Designing an antibody Fv against a Rap1a/Tai family immunity protein

The target, from Mesorhizobium sp. AR07: MKRNLIGPAALLMSALFAHQANAADAIENVQSLLGACKAGYGTFGNGYCLGYVGGFADAMVDNELAAKQAGLGRLGVICVSDPSPTYGAYVQAFVNWAQAHPANWQESKSNGVLEGLSQTWPCP

The starting Fv: VH: QVQLQQSGAELAKPGASVNLSCKASGYTFTNDLIHWVKQRPGQGLEWIGYIFPGDGQASYNQQFKDKATLTADKSSSTAYMQLSRLTYEDSSVYYCARMPLGSGPYTNALDVWGTGTTVTVSS VL: DVLMTQIPLSLPVSLGDQASISCRSSQNLLNIFGNNYLEWYLQKPGQSPKLLIYKASNRASGVPDRFSGSGSGTDFTLKISRVEAEDLGVYYCFQNYYSPFTFGSGTKLEIK

Predicted complex (target, then binder):
Amino acid sequence: MKRNLIGPAALLMSALFAHQANAADAIENVQSLLGACKAGYGTFGNGYCLGYVGGFADAMVDNELAAKQAGLGRLGVICVSDPSPTYGAYVQAFVNWAQAHPANWQESKSNGVLEGLSQTWPCP
Amino acid sequence: QVQLQQSGAELAKPGASVNLSCKASGYTFTNDLIHWVKQRPGQGLEWIGYIFPGDGQASYNQQFKDKATLTADKSSSTAYMQLSRLTYEDSSVYYCARMPLGSGPYTNALDVWGTGTTVTVSS
Amino acid sequence: DVLMTQIPLSLPVSLGDQASISCRSSQNLLNIFGNNYLEWYLQKPGQSPKLLIYKASNRASGVPDRFSGSGSGTDFTLKISRVEAEDLGVYYCFQNYYSPFTFGSGTKLEIK
Repeated sequence: MKRNLIGPAALLMSALFAHQANAADAIENVQSLLGACKAGYGTFGNGYCLGYVGGFADAMVDNELAAKQAGLGRLGVICVSDPSPTYGAYVQAFVNWAQAHPANWQESKSNGVLEGLSQTWPCP
Repeated sequence: QVQLQQSGAELAKPGASVNLSCKASGYTFTNDLIHWVKQRPGQGLEWIGYIFPGDGQASYNQQFKDKATLTADKSSSTAYMQLSRLTYEDSSVYYCARMPLGSGPYTNALDVWGTGTTVTVSS
Repeated sequence: DVLMTQIPLSLPVSLGDQASISCRSSQNLLNIFGNNYLEWYLQKPGQSPKLLIYKASNRASGVPDRFSGSGSGTDFTLKISRVEAEDLGVYYCFQNYYSPFTFGSGTKLEIK
């Protein structure tokens, strides 16, 4: 399936993407995000996991830095190392946390990532 | 209606292996977790690990990682625990228990327990 | 490993009495969203354990309202407002927040 198809083929590819997007939309909780993170390299699920967890961590770190520079004090619960962890480290932290916390698998993926990263990099 | 039926008592010699079964009924087997718990005679409860039958992945208490192997057979709705290299310390009752993930009620706790399987290791 | 300390280890009662069982965790079981990952189980003689309370204070389905759980963080209590013969057995607290998950040593509720 080529990415550059337009017109009637684009409508068919959009239906296939809608089908895959429906599968990606099923990634709503800790359980489904864990499954995506454990999917093989190069899969849609693995890319979704890396983007979601990495982007989440970046937003939390940047927001905390901006708050500190604005004199608002500490606002978040994640205190990352210096130098900052890699996206791979963030993903591994979430995976490790999720596997150790099956009681949380029904929680929203954002709650799980926040909790998993905050336990891995707790604030004093 | 939700039930976990465990296999019958096992008598084994030291060094042997046994395979314990936990047959699930009354819910969708692949939606929920199965945990395993050990109880030595006259003593408390000890968590062994869990398996998710939906993907076949297991997670273990480190103390049991070289002792227990957890598997699941979706076609028979049955979870298994193999205990290897048995010693007298492995003589216990072993329970399986469900933790609901997609089936109600949403306790996220061990809401249904199996009947228990007694394993006796004796010369 | 998280140590779960139950007090008392044995609790003799008369039928109709109140009963109170304490469980203390060596680690904080309250997550950042306000959930306590503490459960109570009853094991009657010769039976499998049965879930009574989940997330510290929620009664499982079919559990009579004479059972109540309370507490947060490291200190938890199970109360039985009026003990009945069917309540006799061993009560366990259980934490499922830090792997490996751990049970308390148990509290045997028995007739005087």

The site combines a target loop, H101 to Q106, with helical residues including Q99, N111, L114, E115 and Q119. The heavy chain (HC) starts mainly on the loop, while the light chain (LC) spans loop and helix. Binder residues carry HC or LC, target residues have no prefix, and numbering is sequential along each chain. All structures and outcomes here are computed predictions, untested by experiment. Each variant is compared with the reference, the best design so far.

1. What does HC Y50R + LC N96K do to the starting design? It ranks far worse. HC Y50, in CDR-H2, hydrogen-bonds to the Q99 backbone and lies against P102 and W105, while LC N96, in CDR-L3, only grazes A103. Two positive charges may suit this largely nonpolar patch poorly, but the variant has no reliable pose to inspect.

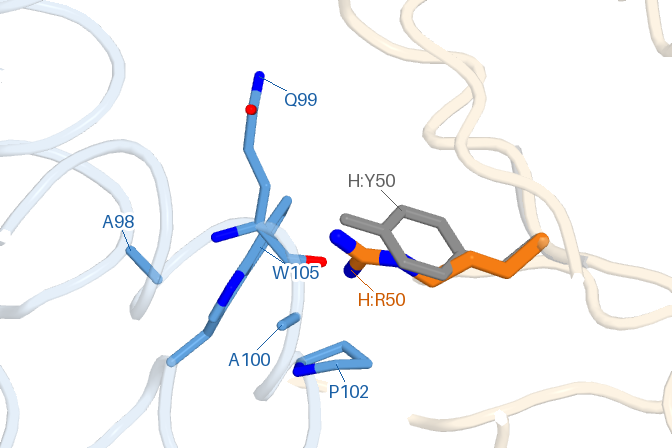
HC Y50R overlaid near A98, Q99, A100, P102 and W105, with the old side chain gray, the new one orange and target residues blue. Throughout, dashed lines are the polar contacts of just the one model drawn; the text counts only contacts that most of the models share.

2. How does HC L101R + HC Y106L, both in CDR-H3, fare? It ranks better and becomes the reference. HC L101 touched W105 and bonded through its backbone to Q106; in a shifted pose, arginine hydrogen-bonds to the P102 backbone and rests on P102 and A103. HC L106 gives up the tyrosine's contact with Q106. Packing on W105 recedes, while A103 gains contacts with HC L33 and HC T107 and a backbone bond with HC G102. This new grip may explain the gain, though neither change is isolated.

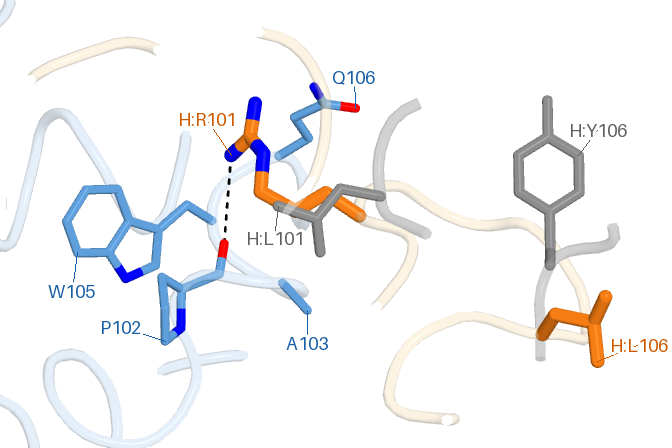
HC L101R + HC Y106L with P102, A103, W105 and Q106, the old binder overlaid on the new pose.

3. What follows from LC F33L + LC Y98Q? The variant scores far below the reference. LC F33, in CDR-L1, covers N111, L114 and E115, whereas leucine reaches only E115. LC Y98, in CDR-L3, lies against Q119 and bonds to its backbone, whereas glutamine hardly meets it. HC R101 also loses its bond to P102. Broad rings probably cover this helical surface better.

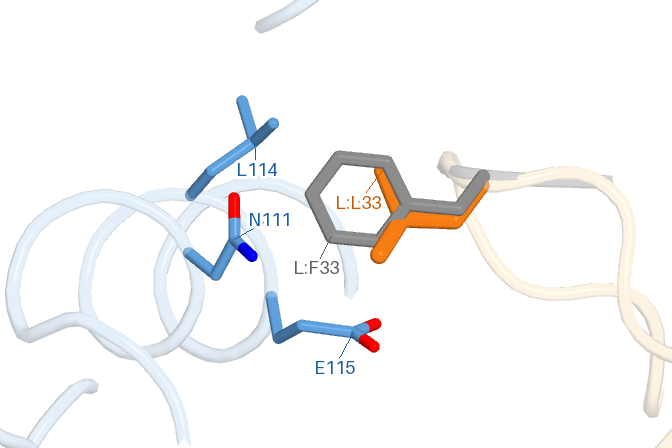
LC F33L beside N111, L114 and E115.

4. Where does HC R101H + LC F33Q rank? Far worse. Histidine keeps the P102 backbone bond and reaches W105 and Q106, but the pose shifts and the bond between HC G102 and A103 disappears. LC Q33 touches E107 and N111, leaving L114 and E115. Both the altered grip and the loss of nonpolar cover on L114 could contribute.

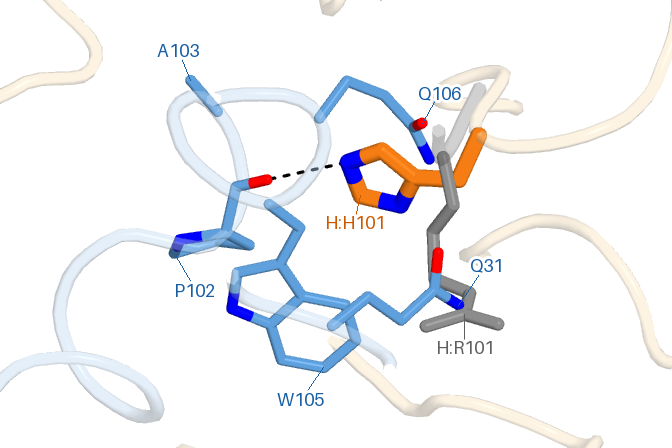
HC R101H with Q31, P102, A103, W105 and Q106, the old binder overlaid on the new pose.

5. And HC R101H + HC G102L? This pair is predicted to impair binding greatly. Histidine leaves P102 and A103 for Q31, W105 and Q106. HC L102 loses glycine's backbone bond to A103 and finds no lasting contact, and HC N108 loses its bond to N104. Renewed packing on W105 apparently cannot replace these hydrogen bonds.

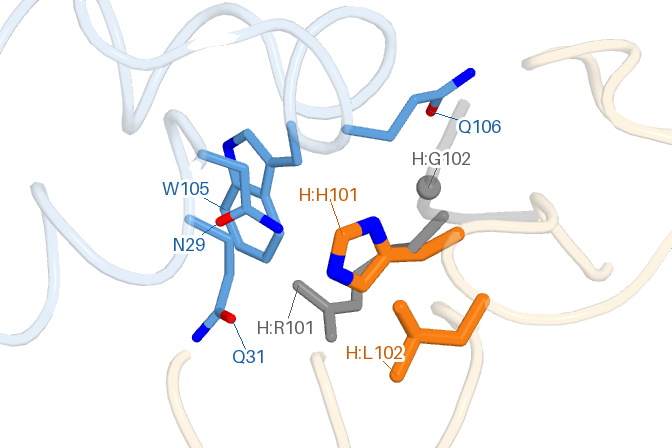
HC R101H + HC G102L with N29, Q31, W105 and Q106, the old binder overlaid on the new pose.

6. What happens with HC L33M + LC N31T? It ranks far worse, and its placement is uncertain. In the reference, HC L33 of CDR-H1 sits on P102 and A103, and LC N31 of CDR-L1 hydrogen-bonds to E115. Methionine is more flexible than leucine, and threonine may not reach the carboxylate as asparagine does.

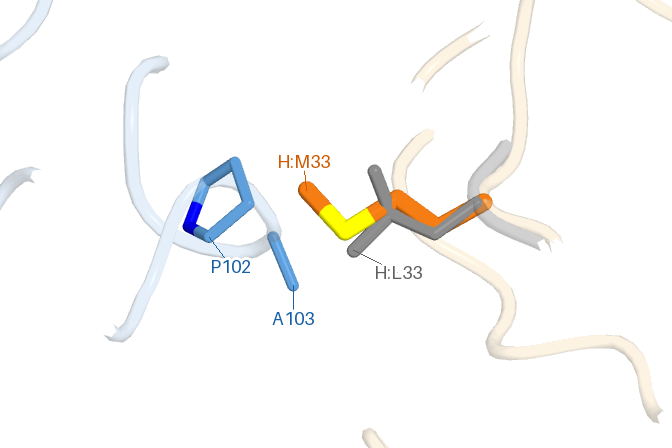
HC L33M overlaid near P102 and A103.

7. How does HC Y50D + LC I32L compare? It scores far below the reference, without a dependable pose. Aspartate is probably too short to replace tyrosine on P102, and it cannot donate a hydrogen bond to the Q99 backbone. LC I32, in CDR-L1, fits against V77, L114 and S118, where leucine's different branching might also matter.

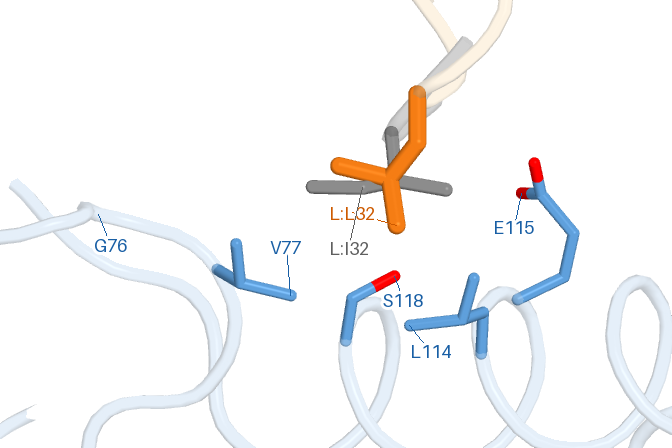
LC I32L among G76, V77, L114, E115 and S118.

8. What about HC L33Y + HC Y50I? The variant ranks far worse and cannot be placed with confidence. Both original residues meet P102, and the changes effectively move a ring from one position to the other. Tyrosine may crowd P102 and A103, while isoleucine has no hydroxyl to offer Q99.

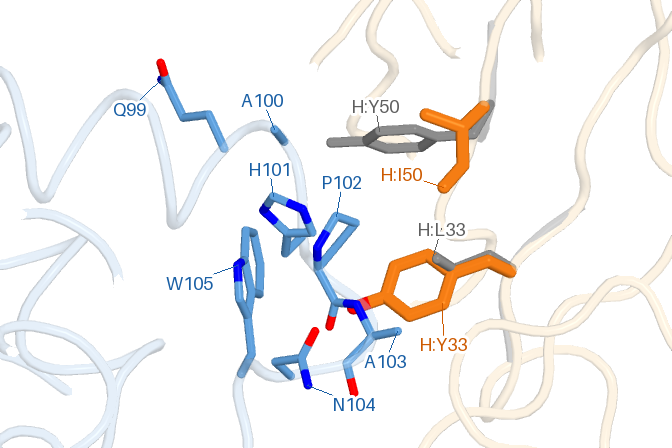
HC L33Y + HC Y50I overlaid near the target stretch from Q99 to W105.

9. What is the effect of LC N31M + LC Y97L? It is predicted to impair binding severely, leaving the pose unresolved. Methionine lacks the amide that bonds to E115. LC Y97, in CDR-L3, bonds through its backbone to H101 and Q119 and leans on Q119. Leucine could keep those bonds in principle, but the ring may help position them.

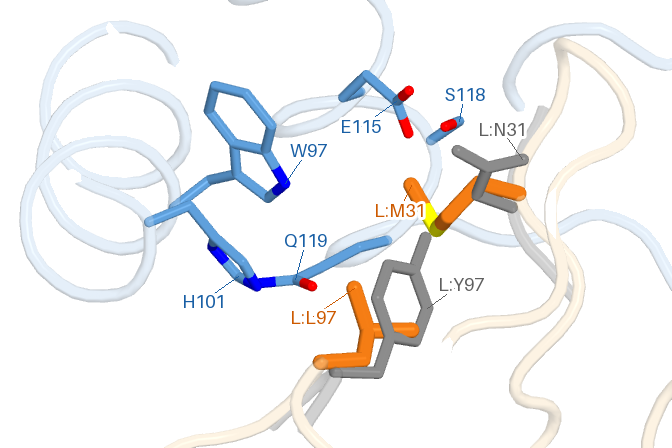
LC N31M + LC Y97L beside target residues W97, H101, E115, S118 and Q119.

10. How does LC Y37H + LC Y98E score? Far below the reference, with no trustworthy pose. LC Y37, in CDR-L1, only brushes N104 and E115, so its contacts explain little. Glutamate removes the ring and hydroxyl that LC Y98 presents to Q119, and its charge may be unwelcome near E115.

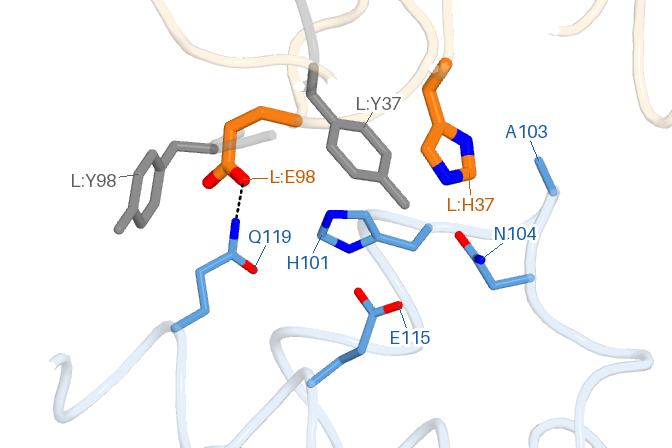
LC Y37H + LC Y98E with H101, A103, N104, E115 and Q119.

11. What comes of HC Y50L + LC F33W? It ranks far worse, and no clear pose emerges. Leucine is hydrophobic but cannot reproduce tyrosine's bond to Q99. Tryptophan remains aromatic but may be too bulky for the spot over N111, L114 and E115. Either change could be responsible.

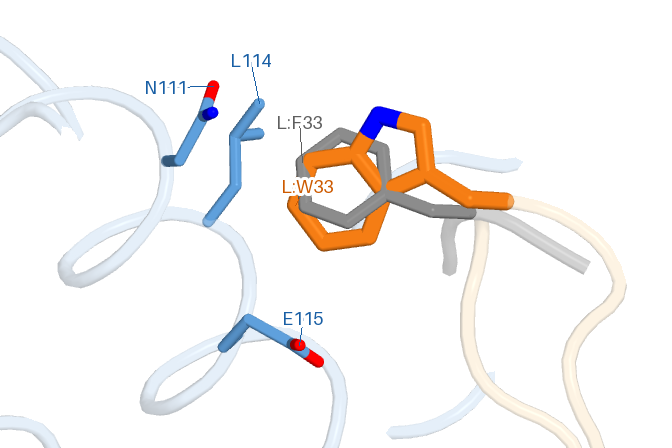
LC F33W overlaid near N111, L114 and E115.

12. Where does HC F52I + HC P100Q land? It scores above the reference and replaces it. HC F52, in CDR-H2, had no consistent contact in the outgoing reference, whereas isoleucine meets P102 and W105. Nearby, HC Y50 gains packing on Q99 and HC Q57 on W105. HC Q100, in CDR-H3, only skims A103, as proline did. A compact hydrophobic side chain plausibly fits the two target rings better, though removing proline could also relax CDR-H3.

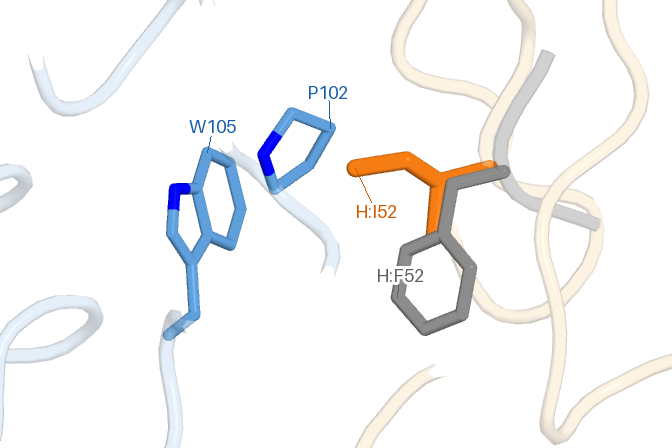
HC F52I beside P102 and W105.

13. What does HC Y50I + LC Y98Q do to this reference? It is predicted to impair binding sharply, and the pose is unreliable. The two tyrosines pack on Q99 and Q119 respectively and bond to their backbones. Isoleucine cannot make such a side-chain bond, and glutamine did not keep it in variant 3, so two anchors are probably lost.

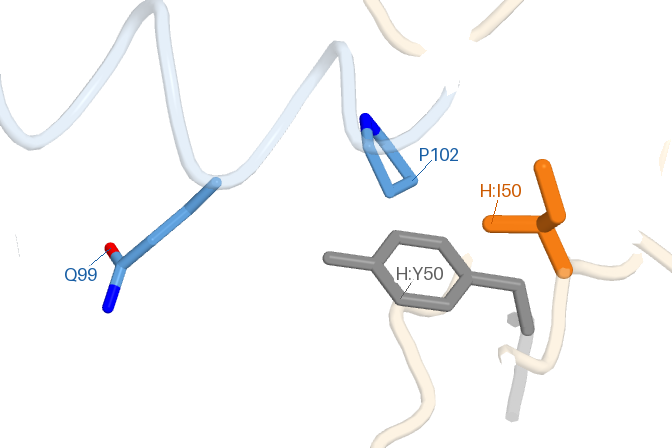
HC Y50I beside Q99 and P102.

14. How does HC I52W + LC Y97T turn out? It ranks far worse, with no settled placement. Tryptophan may overfill the space isoleucine occupies against P102 and W105, while threonine offers Q119 much less surface than tyrosine. Their effects cannot be separated.

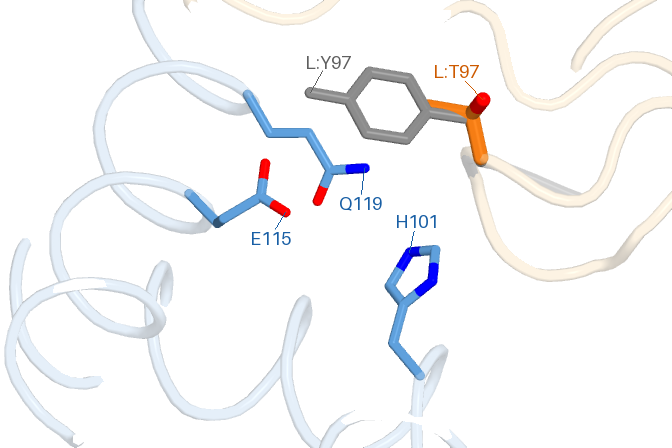
LC Y97T overlaid near H101, E115 and Q119.

15. And what of HC G102V + LC Y98H? It scores below the reference. Valine keeps glycine's backbone bond to A103, so that contact does not explain the drop. Histidine still lies against Q119 but loses tyrosine's hydrogen bond to its backbone. That is a plausible cost, although valine might also strain CDR-H3.

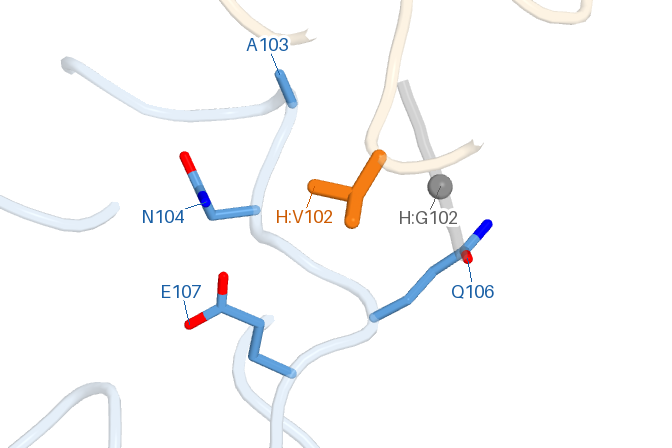
HC G102V with A103, N104, Q106 and E107.

The best design is variant 12, which carries HC F52I + HC P100Q + HC L101R + HC Y106L. It ranks far better than the start, and its interface is predicted with confidence.

Its sequence: VH: QVQLQQSGAELAKPGASVNLSCKASGYTFTNDLIHWVKQRPGQGLEWIGYIIPGDGQASYNQQFKDKATLTADKSSSTAYMQLSRLTYEDSSVYYCARMQRGSGPLTNALDVWGTGTTVTVSS VL: DVLMTQIPLSLPVSLGDQASISCRSSQNLLNIFGNNYLEWYLQKPGQSPKLLIYKASNRASGVPDRFSGSGSGTDFTLKISRVEAEDLGVYYCFQNYYSPFTFGSGTKLEIK

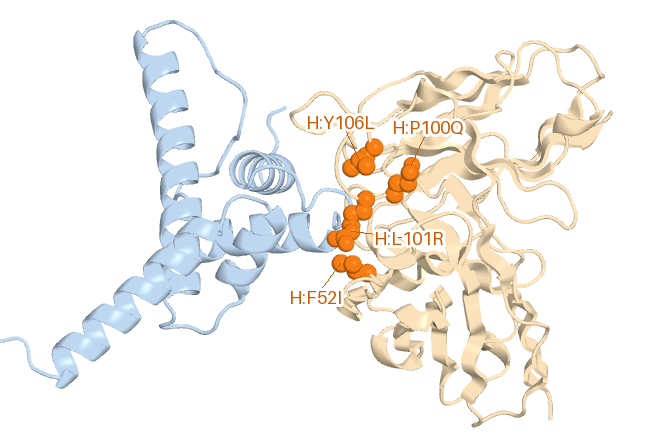
The final complex, with the target pale blue, the binder pale orange and side chains that differ from the start as orange spheres.

What does this target want from a binder? Around its loop, the predictions favor compact hydrophobic side chains, HC L33 on P102 and A103 and HC I52 on P102 and W105, beside a tyrosine, HC Y50, that bonds to the Q99 backbone. They also favor a CDR-H3 with HC R101 against A103 and hydrogen bonds from HC G102 to A103, HC S103 to Q106 and HC N108 to N104.

On the helical side, they favor an amide at LC N31 for E115, nonpolar cover of L114 by LC I32 and LC F33, and tyrosines at LC Y97 and LC Y98 around Q119. They disfavor replacing these tyrosines or HC Y50, altering LC N31 or LC F33, putting histidine in place of HC R101, and enlarging HC L33, HC I52 or HC G102. Because every variant carries two changes, each preference at a single position remains an inference.